The target was nucleoid-associated protein F4048_01025 from Gammaproteobacteria.

Target sequence: MKKINDLGDFLGQAQQMQAHMQQLQSEITKTEVVGESGAGLVRLTMNGAHEVLKVSVDPSLMNPEESEILEELIAAAANDAARRVEAAHQKKMSEMAGGLGGLGGLARKLSG

Starting nanobody (VHH), numbered sequentially along the chain: QVQLQESGGGLVQAGGSLRLSCAASGSISGDDYVGWYRQAPGKQREFVAISRGKKRYQAGSVKGRFTISRDNAKNTVYLQMNSLEPEDTAVYYCNVERNSQEYWGQGTQVTVSA

Here is the predicted structure of the unmutated complex.
């Protein structure tokens, strides 16, 4: 008889953890970062899905003489944004692991 | 963590030359973006020159007069400034960008008298 109640408790905890993981993934995907290069001459907004949402270029780069540095700095800003997305992902995972560490780590200790 | 220290600023007459130096406390990689920026009183900071690897870029207003270079053995970035004009008067800042990290010096004053 206790097996049916234990299974229901287990399934409830699994569903709650799945909901937490879905929320975490949604927060990561919605997170926006701004990558920069050339001390802010180029700014590039990227979300957690690595979609580029906006590129902003300082007017001093908007002429043919500056085309090569503009191209270089766009690439640098994109790479910077990608690194910031990864850092935000790790921060969210650490925050969830800390919360899951409180819930999940305790649950594993109690289950032993 | 890189500390940057500019030197070589000062007062010079129009038409003169100066060489700014930026000493870094750690090694500078060819993949780092190194640069010089300047800010005159009441104006926005503007780029002067940027370099990565063998590529060198100068702002149009200083092209042909200013040259960025580096000495890897001394971990030093230079700005050679020739044919100086009063409009070049500003505080000049050295900058190194490495991945997502940005390092700035304290700045050195360059004053060009007519």
């Amino acid at each position: 008889m206790k097996k049916i109640n234990d299974l229901g408790d287990f399934l409830g905890q699994a569903q709650q953890m799945q909901a937490h993981m879905q929320q975490l993934q949604s927060e990561i995907t919605k997170t926006e970062v701004v990558g920069e290069s050339g001390a802010g001459l180029v700014r590039l907004t990227m979300n957690g899905a690595h979609e580029v949402l906006k590129v902003s270029v300082d007017p001093s780069l908007m002429n043919p003489e500056e085309s090569e540095i503009l191209e270089e700095l766009i690439a640098a800003a994109a790479n910077d944004a990608a690194r910031r997305v990864e850092a935000a992902h790790q921060k969210k995972m650490s925050e969830m692991a800390g919360g899951l560490g409180g819930l999940g780590g305790l649950a594993r200790k109690l289950s032993g | 963590q890189v500390q940057l220290q500019e030197s070589g600023g000062g007062l010079v007459q129009a038409g003169g030359s100066l060489r700014l130096s930026c000493a870094a406390s750690g090694s500078i990689s060819g993949d780092d973006y190194v640069g010089w920026y300047r800010q005159a009183p009441g104006k926005q900071r503007e780029f002067v020159a940027i370099s990565r690897g063998k590529k060198r870029y100068q702002a149009g207003s200083v092209k042909g007069r200013f040259t960025i270079s580096r000495d890897n053995a001394k971990n030093t970035v230079y700005l050679q400034m020739n044919s100086l004009e009063p409009e070049d008067t500003a505080v000049y800042y050295c900058n190194v960008e490495r991945n997502s990290q940005e390092y700035w010096g304290q700045g050195t004053q360059v004053t060009v008298s007519a």

All structures and binding effects described here were computed, and none was measured.

## Mutant 1: I50F

The binder's Ile50, in CDR2, rested against target Ile69. With I50F, predicted binding suffered greatly. Phe50 reached target Leu73 as well as Ile69, while the binder's framework Phe47 lost target Leu61. The ring may have been too bulky to fit without disturbing its neighbours. The starting design remained the template, the best design so far.

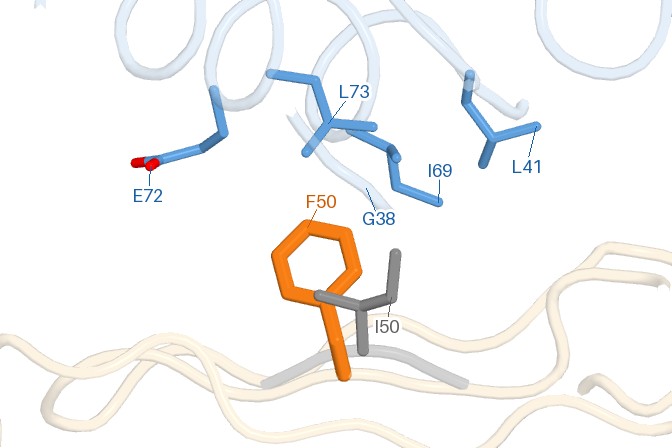
I50F, with the old side chain in gray, the new one in orange and target residues, including Ile69 and Leu73, in blue. Throughout, dashed lines are the polar contacts of just the one model drawn; the discussion ignores those that don't recur across predictions.

## Mutant 2: R52K/Y57M/Q58T

In CDR2, Arg52 formed a salt bridge with target Glu72, Tyr57 lay against target Glu68, Ile69 and Glu72, and Gln58 grazed target Glu66. The predicted effect of R52K/Y57M/Q58T was that binding became neither stronger nor weaker. The binder shifted, Lys52 kept the bridge, and Met57 met target Leu61, Asn63, Glu66 and Ile69. Gains and losses may have balanced, and the template was kept.

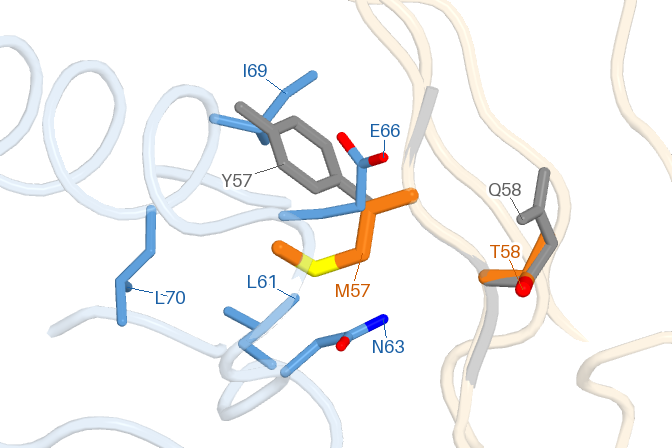
Y57M and Q58T near target Leu61, Asn63, Glu66 and Ile69, with the old binder laid onto the new pose.

## Mutant 3: I50P/Y57L

The binder's Ile50 and Tyr57 both touched target Ile69. Bearing I50P/Y57L, the binder was predicted to bind far less strongly, and it could not be placed reliably on the target. Proline restricts the backbone and removes an amide hydrogen, so it may have distorted CDR2, although its effect was not separated from that of Leu57.

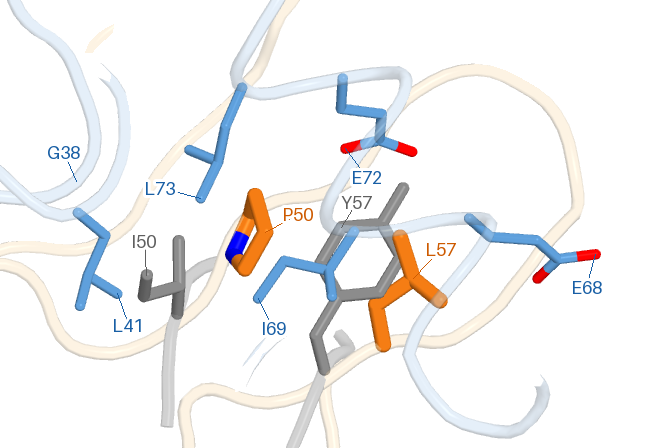
I50P and Y57L near target Leu41, Ile69, Glu72 and Leu73.

## Mutant 4: E97L/E102Y

In CDR3, Glu97 lay against target Ser37 and Gly38 and hydrogen-bonded to the backbone of Gly38 and Ala39. The binder's Glu102 only brushed that alanine. The E97L/E102Y mutant was modelled as a much worse binder than the template, and no dependable complex emerged. A leucine side chain cannot form hydrogen bonds, so losing the hold on this target loop was a plausible cause, though Tyr102 may have contributed.

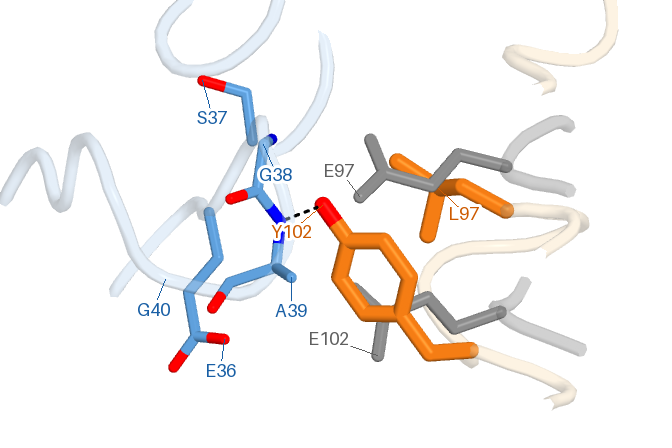
E97L and E102Y beside target Ser37, Gly38 and Ala39.

## Mutant 5: Y57G

Y57G removed the CDR2 ring that lay across Glu68, Ile69 and Glu72 of a target helix. The resulting complex was predicted to be tighter than the template's, and this mutant became the template.

Gly57 made only glancing contact with target Glu66 and Ile69. In CDR1, however, Tyr33 gained target Ile69 and Leu73, and its hydrogen bond moved from the side chain of target Glu72 to the backbone. Removing the ring may have let the binder settle against this hydrophobic patch, outweighing lost framework packing with target Gly38 and Leu61.

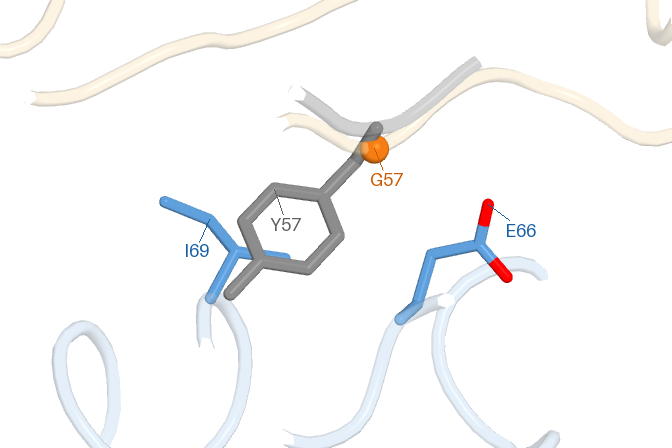
Y57G near target Glu66 and Ile69, with the old binder laid onto the new pose.

## Mutant 6: I50T/R56K/S100R

In CDR2, Ile50 now sat against target Leu41 and Leu73, and Arg56 skimmed target Glu65, Glu66 and Ile69. Ser100 in CDR3 hydrogen-bonded to target Asp80 and Arg83. In the prediction, I50T/R56K/S100R looked like a far worse binder than the template, and its placement was uncertain. A polar threonine on a hydrophobic patch, or a long cation beside target Arg83, could have been responsible.

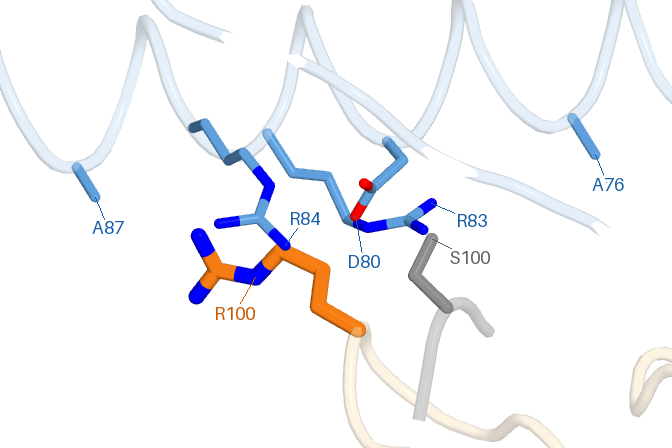
S100R near target Asp80, Arg83 and Arg84.

## Mutant 7: I50Y/Q58P/N99D

The binder's Ile50 contacted target Leu41 and Leu73, while its Gln58 and Asn99 lightly touched target Glu66 and Arg83, respectively. With I50Y/Q58P/N99D, computed binding suffered severely. No trustworthy arrangement was found from which to read contacts. The ring at position 50 recalled I50F, but proline might also have strained CDR2.

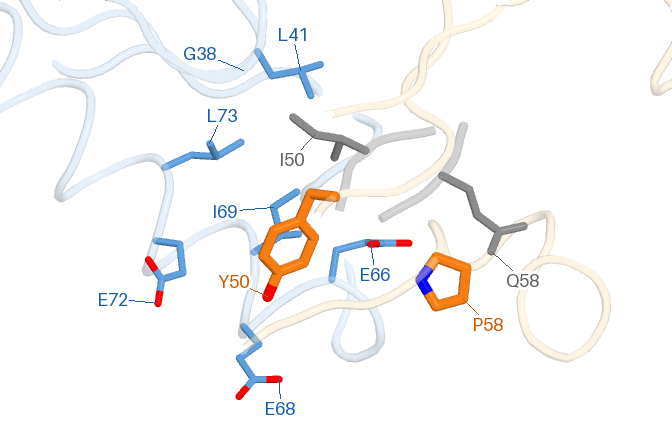
I50Y and Q58P near target Leu41, Glu66, Ile69 and Leu73.

## Mutant 8: I50G/S51N/Q58A

These CDR2 replacements removed Ile50 from target Leu41 and Leu73 and changed Ser51 and Gln58, which grazed target Ile69 and Glu66, respectively. The modelled effect was little change in binding, and the template stayed.

The backbone of Ala58 hydrogen-bonded to target Asn63 and Glu66. Framework Tyr37 and Phe47 gained target Leu41 and Leu61, while the binder's Tyr33 lost target Glu72 and Ala76. Neighbours could perhaps compensate for a gap at position 50 more readily than for extra bulk.

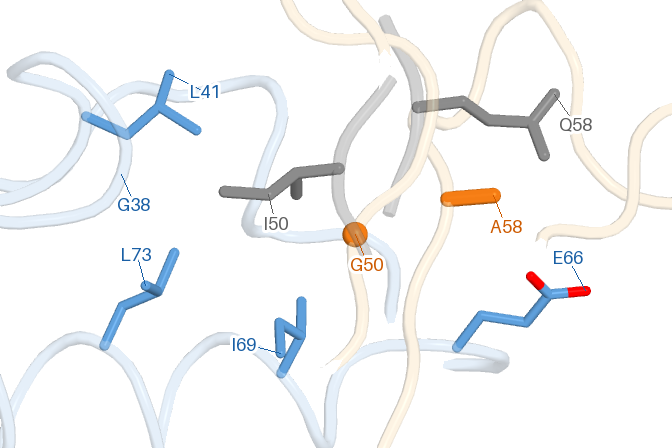
I50G and Q58A near target Leu41, Glu66, Ile69 and Leu73.

## Mutant 9: R56S

Arg56 in CDR2 had only marginal contact with target Glu65, Glu66 and Ile69. Bearing R56S, the binder was expected to bind with about unchanged strength. Ser56 skimmed the same residues. The arginine had formed no salt bridge with the nearby glutamates, which may explain why its charge was dispensable.

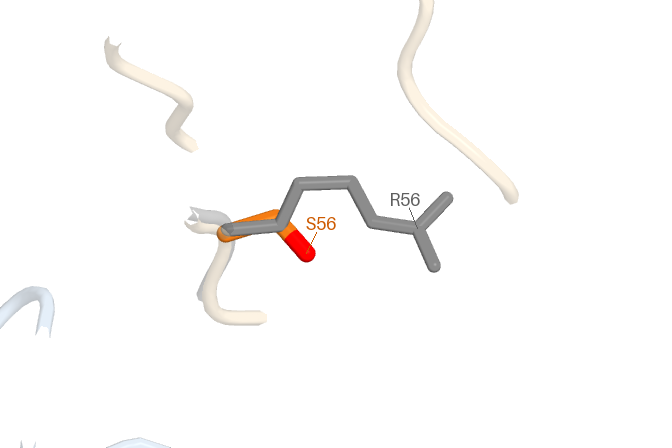
R56S, with no target residue near enough to be drawn.

## Mutant 10: R56H

The template still held Arg56 at the fringe of target Glu65, Glu66 and Ile69. The R56H mutant was predicted to be about as good a binder as the template and was not kept. His56 made the same faint contacts, again suggesting that this side chain contributed little.

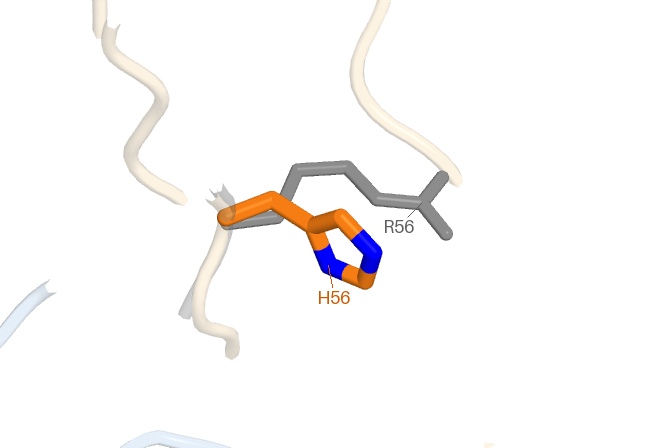
R56H, with no target residue close enough to appear.

## Mutant 11: R52S/Q58Y/Q101V

The binder's Arg52 lay against target Glu72 in a salt bridge, its Gln58 grazed target Ser60 and Glu66, and Gln101 in CDR3 had no lasting partner. The complex bearing R52S/Q58Y/Q101V was expected to be about as tight as that of the template, which was retained. Ser52 hydrogen-bonded to target Glu72, and the Tyr58 backbone to target Glu66. These bonds may have offset the lost bridge.

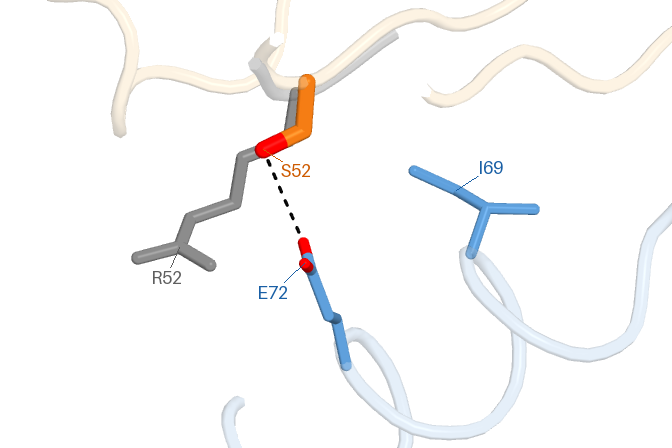
R52S beside target Ile69 and Glu72.

## Mutant 12: A59D/N99D

Ala59 in CDR2 just reached target Ser60, as Asn99 in CDR3 did target Arg83. As modelled, A59D/N99D looked like neither a better nor a worse binder, and it was not carried forward. Asp59 settled against target Ser60, and framework Phe47 regained target Leu61. Asp99 formed no salt bridge with target Arg83, so a nearby opposite charge was apparently not enough.

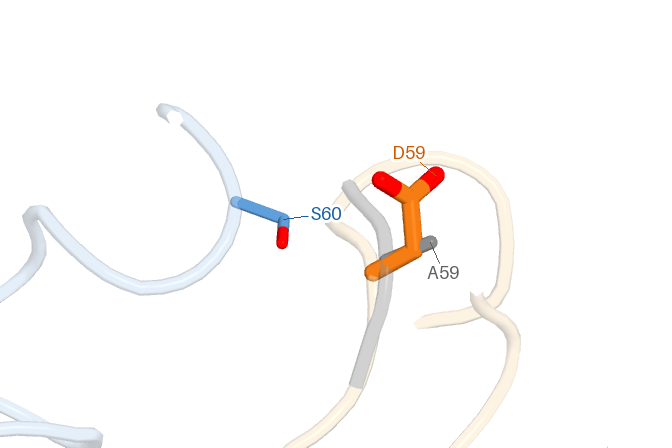
A59D beside target Ser60.

## Mutant 13: N99S

The binder's Asn99, in slight contact with target Arg83, was next replaced alone. With N99S, predicted binding was essentially unaffected, and the template stood. Ser99 stayed just as peripheral. The binder's Glu102 lost a hydrogen bond that it made in the template to the backbone of target Ala39, suggesting that this bond mattered little.

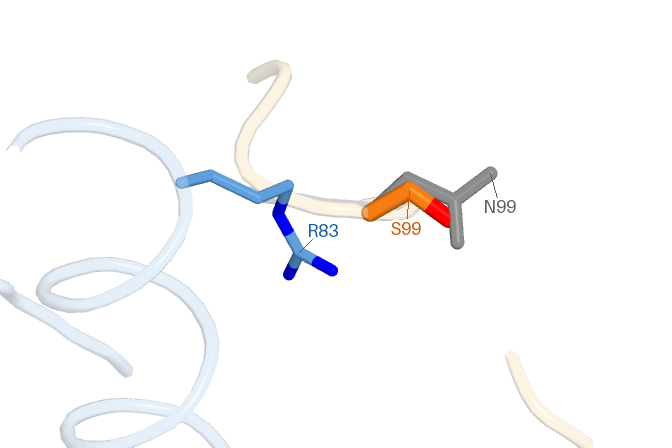
N99S beside target Arg83.

## Mutant 14: S51E/E102V

Ser51 in CDR2 brushed target Ile69, while Glu102 in CDR3 rested on target Ala39 and bonded to its backbone. The effect of S51E/E102V was a predicted gain in binding strength, and both replacements entered the template.

Val102 kept the packing without the hydrogen bond, Glu51 remained marginal, and the binder's Arg52 lost its packing against target Glu72. These contacts did not explain the gain, and neither replacement was tested alone.

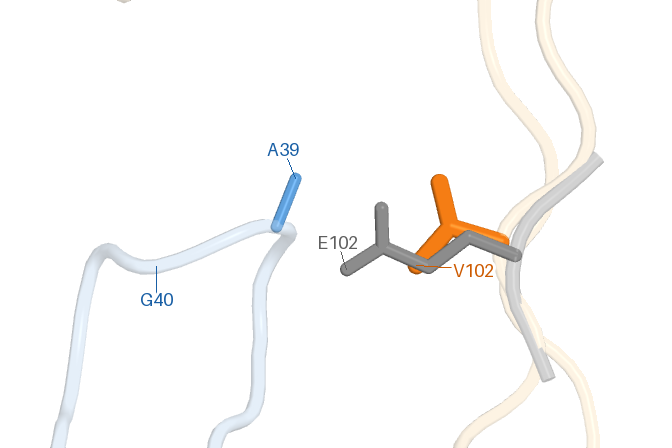
E102V beside target Ala39 and Gly40.

## Mutant 15: Q58Y

Gln58 in CDR2 still grazed target Ser60 and Glu66. Bearing Q58Y, the binder was computed to bind about as strongly as before, so the template was unchanged. Tyr58 hydrogen-bonded to target Glu66 through its own backbone. Alanine had done so too, so the bond probably did not require a ring.

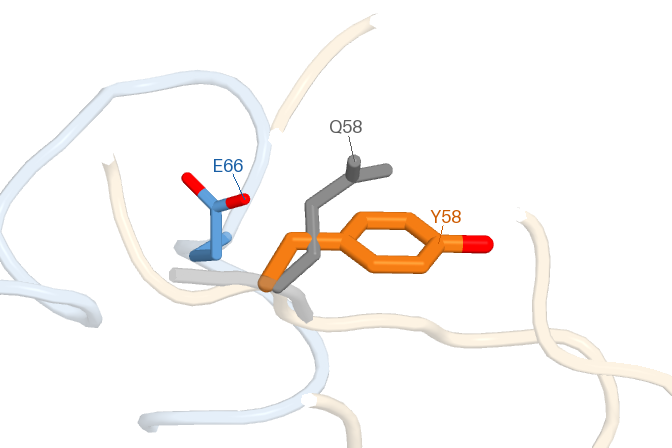
Q58Y beside target Glu66.

## Mutant 16: G57R

Gly57 in CDR2 scarcely reached target Glu66 and Ile69. The G57R mutant was predicted to be a far worse binder than the template.

Arg57 formed a salt bridge with target Glu66, bonded to the backbone of target Ser60 and lay against target Asn63 and Ile69. Elsewhere in the binder, Tyr33 lost its bond to target Glu72, Ile50 traded target Leu41 for Ile69, and Lys55 lost target Ile69. Like the original tyrosine, arginine may have made its own contacts at the expense of the overall fit.

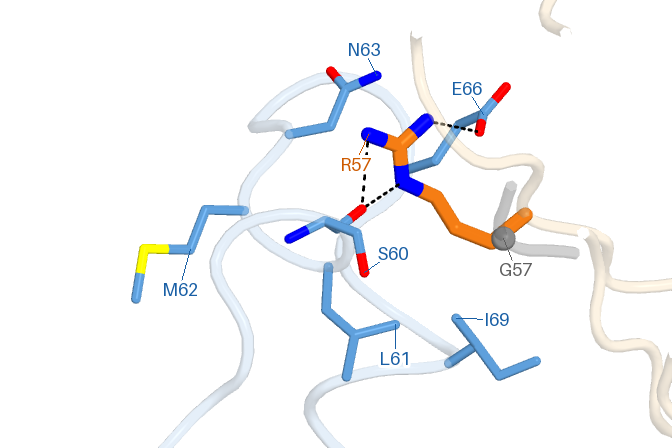
G57R among target Ser60, Asn63, Glu66 and Ile69.

## Mutant 17: Y33F/Q58Y/N99R

Tyr33 in CDR1 covered target Ile69, Leu73 and Ala76 and bonded to the backbone of target Glu72. The binder's Gln58 and Asn99 were peripheral. The complex bearing Y33F/Q58Y/N99R was modelled as tighter than the template's, and all three replacements were carried forward.

Phe33 kept the hydrophobic contacts and now rested against target Glu72. The backbones of Tyr58 and Arg99 bonded to target Glu66 and Arg83, respectively, and the two arginines lay together despite their like charges. Because Q58Y alone had been neutral, the gain more plausibly came from Phe33, Arg99 or the combination.

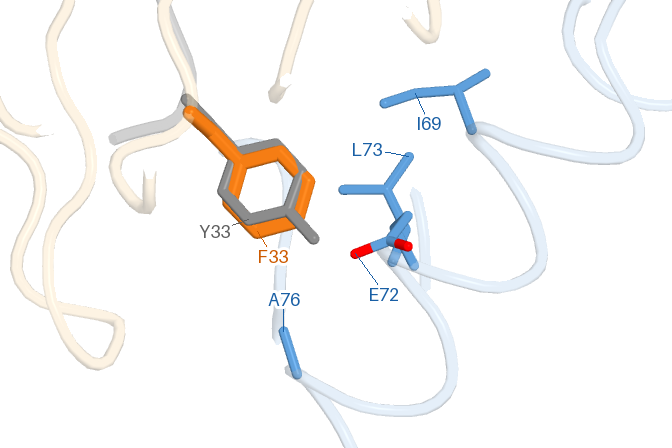
Y33F beside target Ile69, Glu72, Leu73 and Ala76.

## Mutant 18: F33H/K55H/S100H

The binder's Phe33 covered target Ile69, Glu72, Leu73 and Ala76. Its Lys55 lay along target Glu68 and Ile69 and paired with Glu72, and its Ser100 met target Asp80 and Arg83. In the prediction, F33H/K55H/S100H looked like a much worse binder than the template.

His33 retained only target Leu73, His55 exchanged the salt bridge for hydrogen bonds, and His100 kept the serine's partners. Poorer coverage of the hydrophobic patch was a plausible cause, though no replacement was isolated.

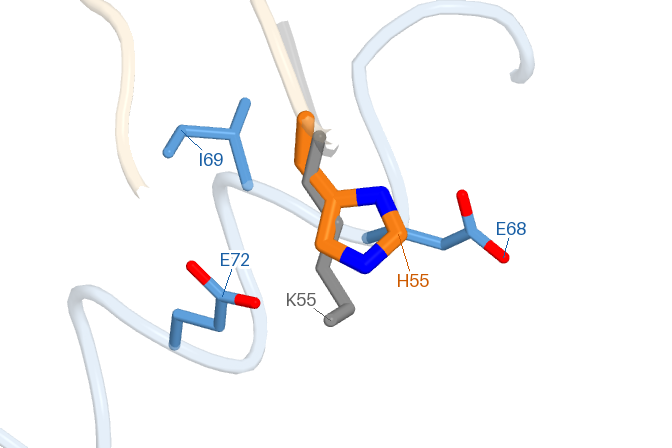
K55H beside target Glu68, Ile69 and Glu72.

## Mutant 19: R52S/K55A/Q101V

Arg52 and Lys55 in CDR2 each formed a salt bridge with target Glu72, while Gln101 in CDR3 had no consistent contact. With R52S/K55A/Q101V, predicted binding was largely unaffected, and the template stayed.

Ser52 hydrogen-bonded to target Glu72, and Ala55 still touched target Glu68 and Ile69. The binder's Lys63 gained a bond to target Asn63 and its Val102 regained target Ala39, while its Ser100 lost the bond to target Arg83. The salt bridges therefore seemed replaceable.

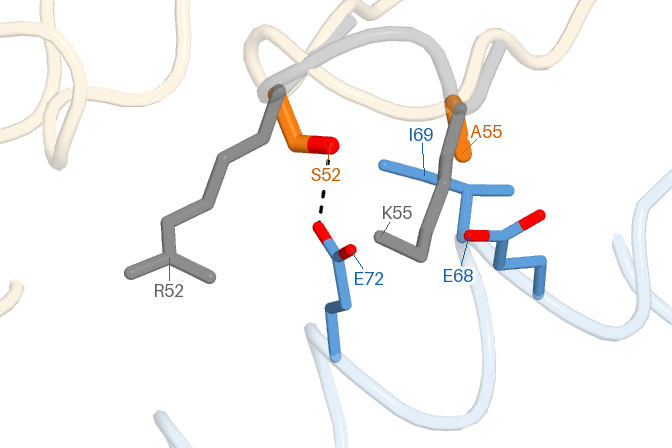
R52S and K55A near target Glu68, Ile69 and Glu72.

## What the predictions favored

The best design overall was mutant 17, which carried Y33F/S51E/Y57G/Q58Y/N99R/E102V. It was predicted to bind far better than the starting nanobody, with a confidently modelled interface.

Final sequence: QVQLQESGGGLVQAGGSLRLSCAASGSISGDDFVGWYRQAPGKQREFVAIERGKKRGYAGSVKGRFTISRDNAKNTVYLQMNSLEPEDTAVYYCNVERRSQVYWGQGTQVTVSA

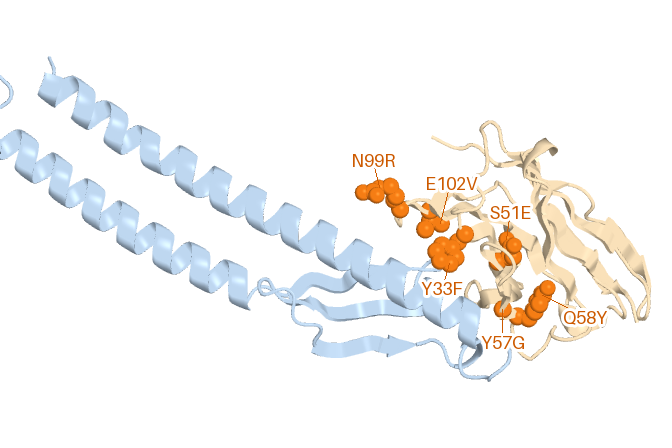
The whole final complex, with the target in pale blue, the binder in pale orange and side chains that differ from the start as orange spheres.

The predictions favored hydrophobic side chains at the centre of the interface. The binder's Phe33 covered target Ile69, Leu73 and Ala76, its Ile50 met target Leu41 and Leu73, and its Phe47 met target Leu41, Ser60 and Leu61. Glycine was favored at binder position 57, probably because it let this surface fit closely.

Polar contacts surrounded that centre. The binder's Tyr37 and Glu97 bonded to the backbone of the target's Gly38–Ala39 loop, with framework Trp104 alongside, although the framework residues were never varied. The binder's Arg99 and small, polar Ser100 engaged the target around Asp80 and Arg83. Its Arg52 and Lys55 paired with target Glu72, and its Lys63 with target Glu66, but positions 52 and 55 accepted smaller neutral residues. Binder positions 56, 58 and 99 also tolerated varied side chains.

The clearest things to avoid in the binder were phenylalanine at 50 and arginine at 57, each of which added contacts of its own yet sharply lowered predicted binding. With less certainty, because the replacements came in groups, the predictions also disfavored proline in CDR2, threonine or tyrosine at 50, histidine at 33, leucine at 97 and large residues at 100.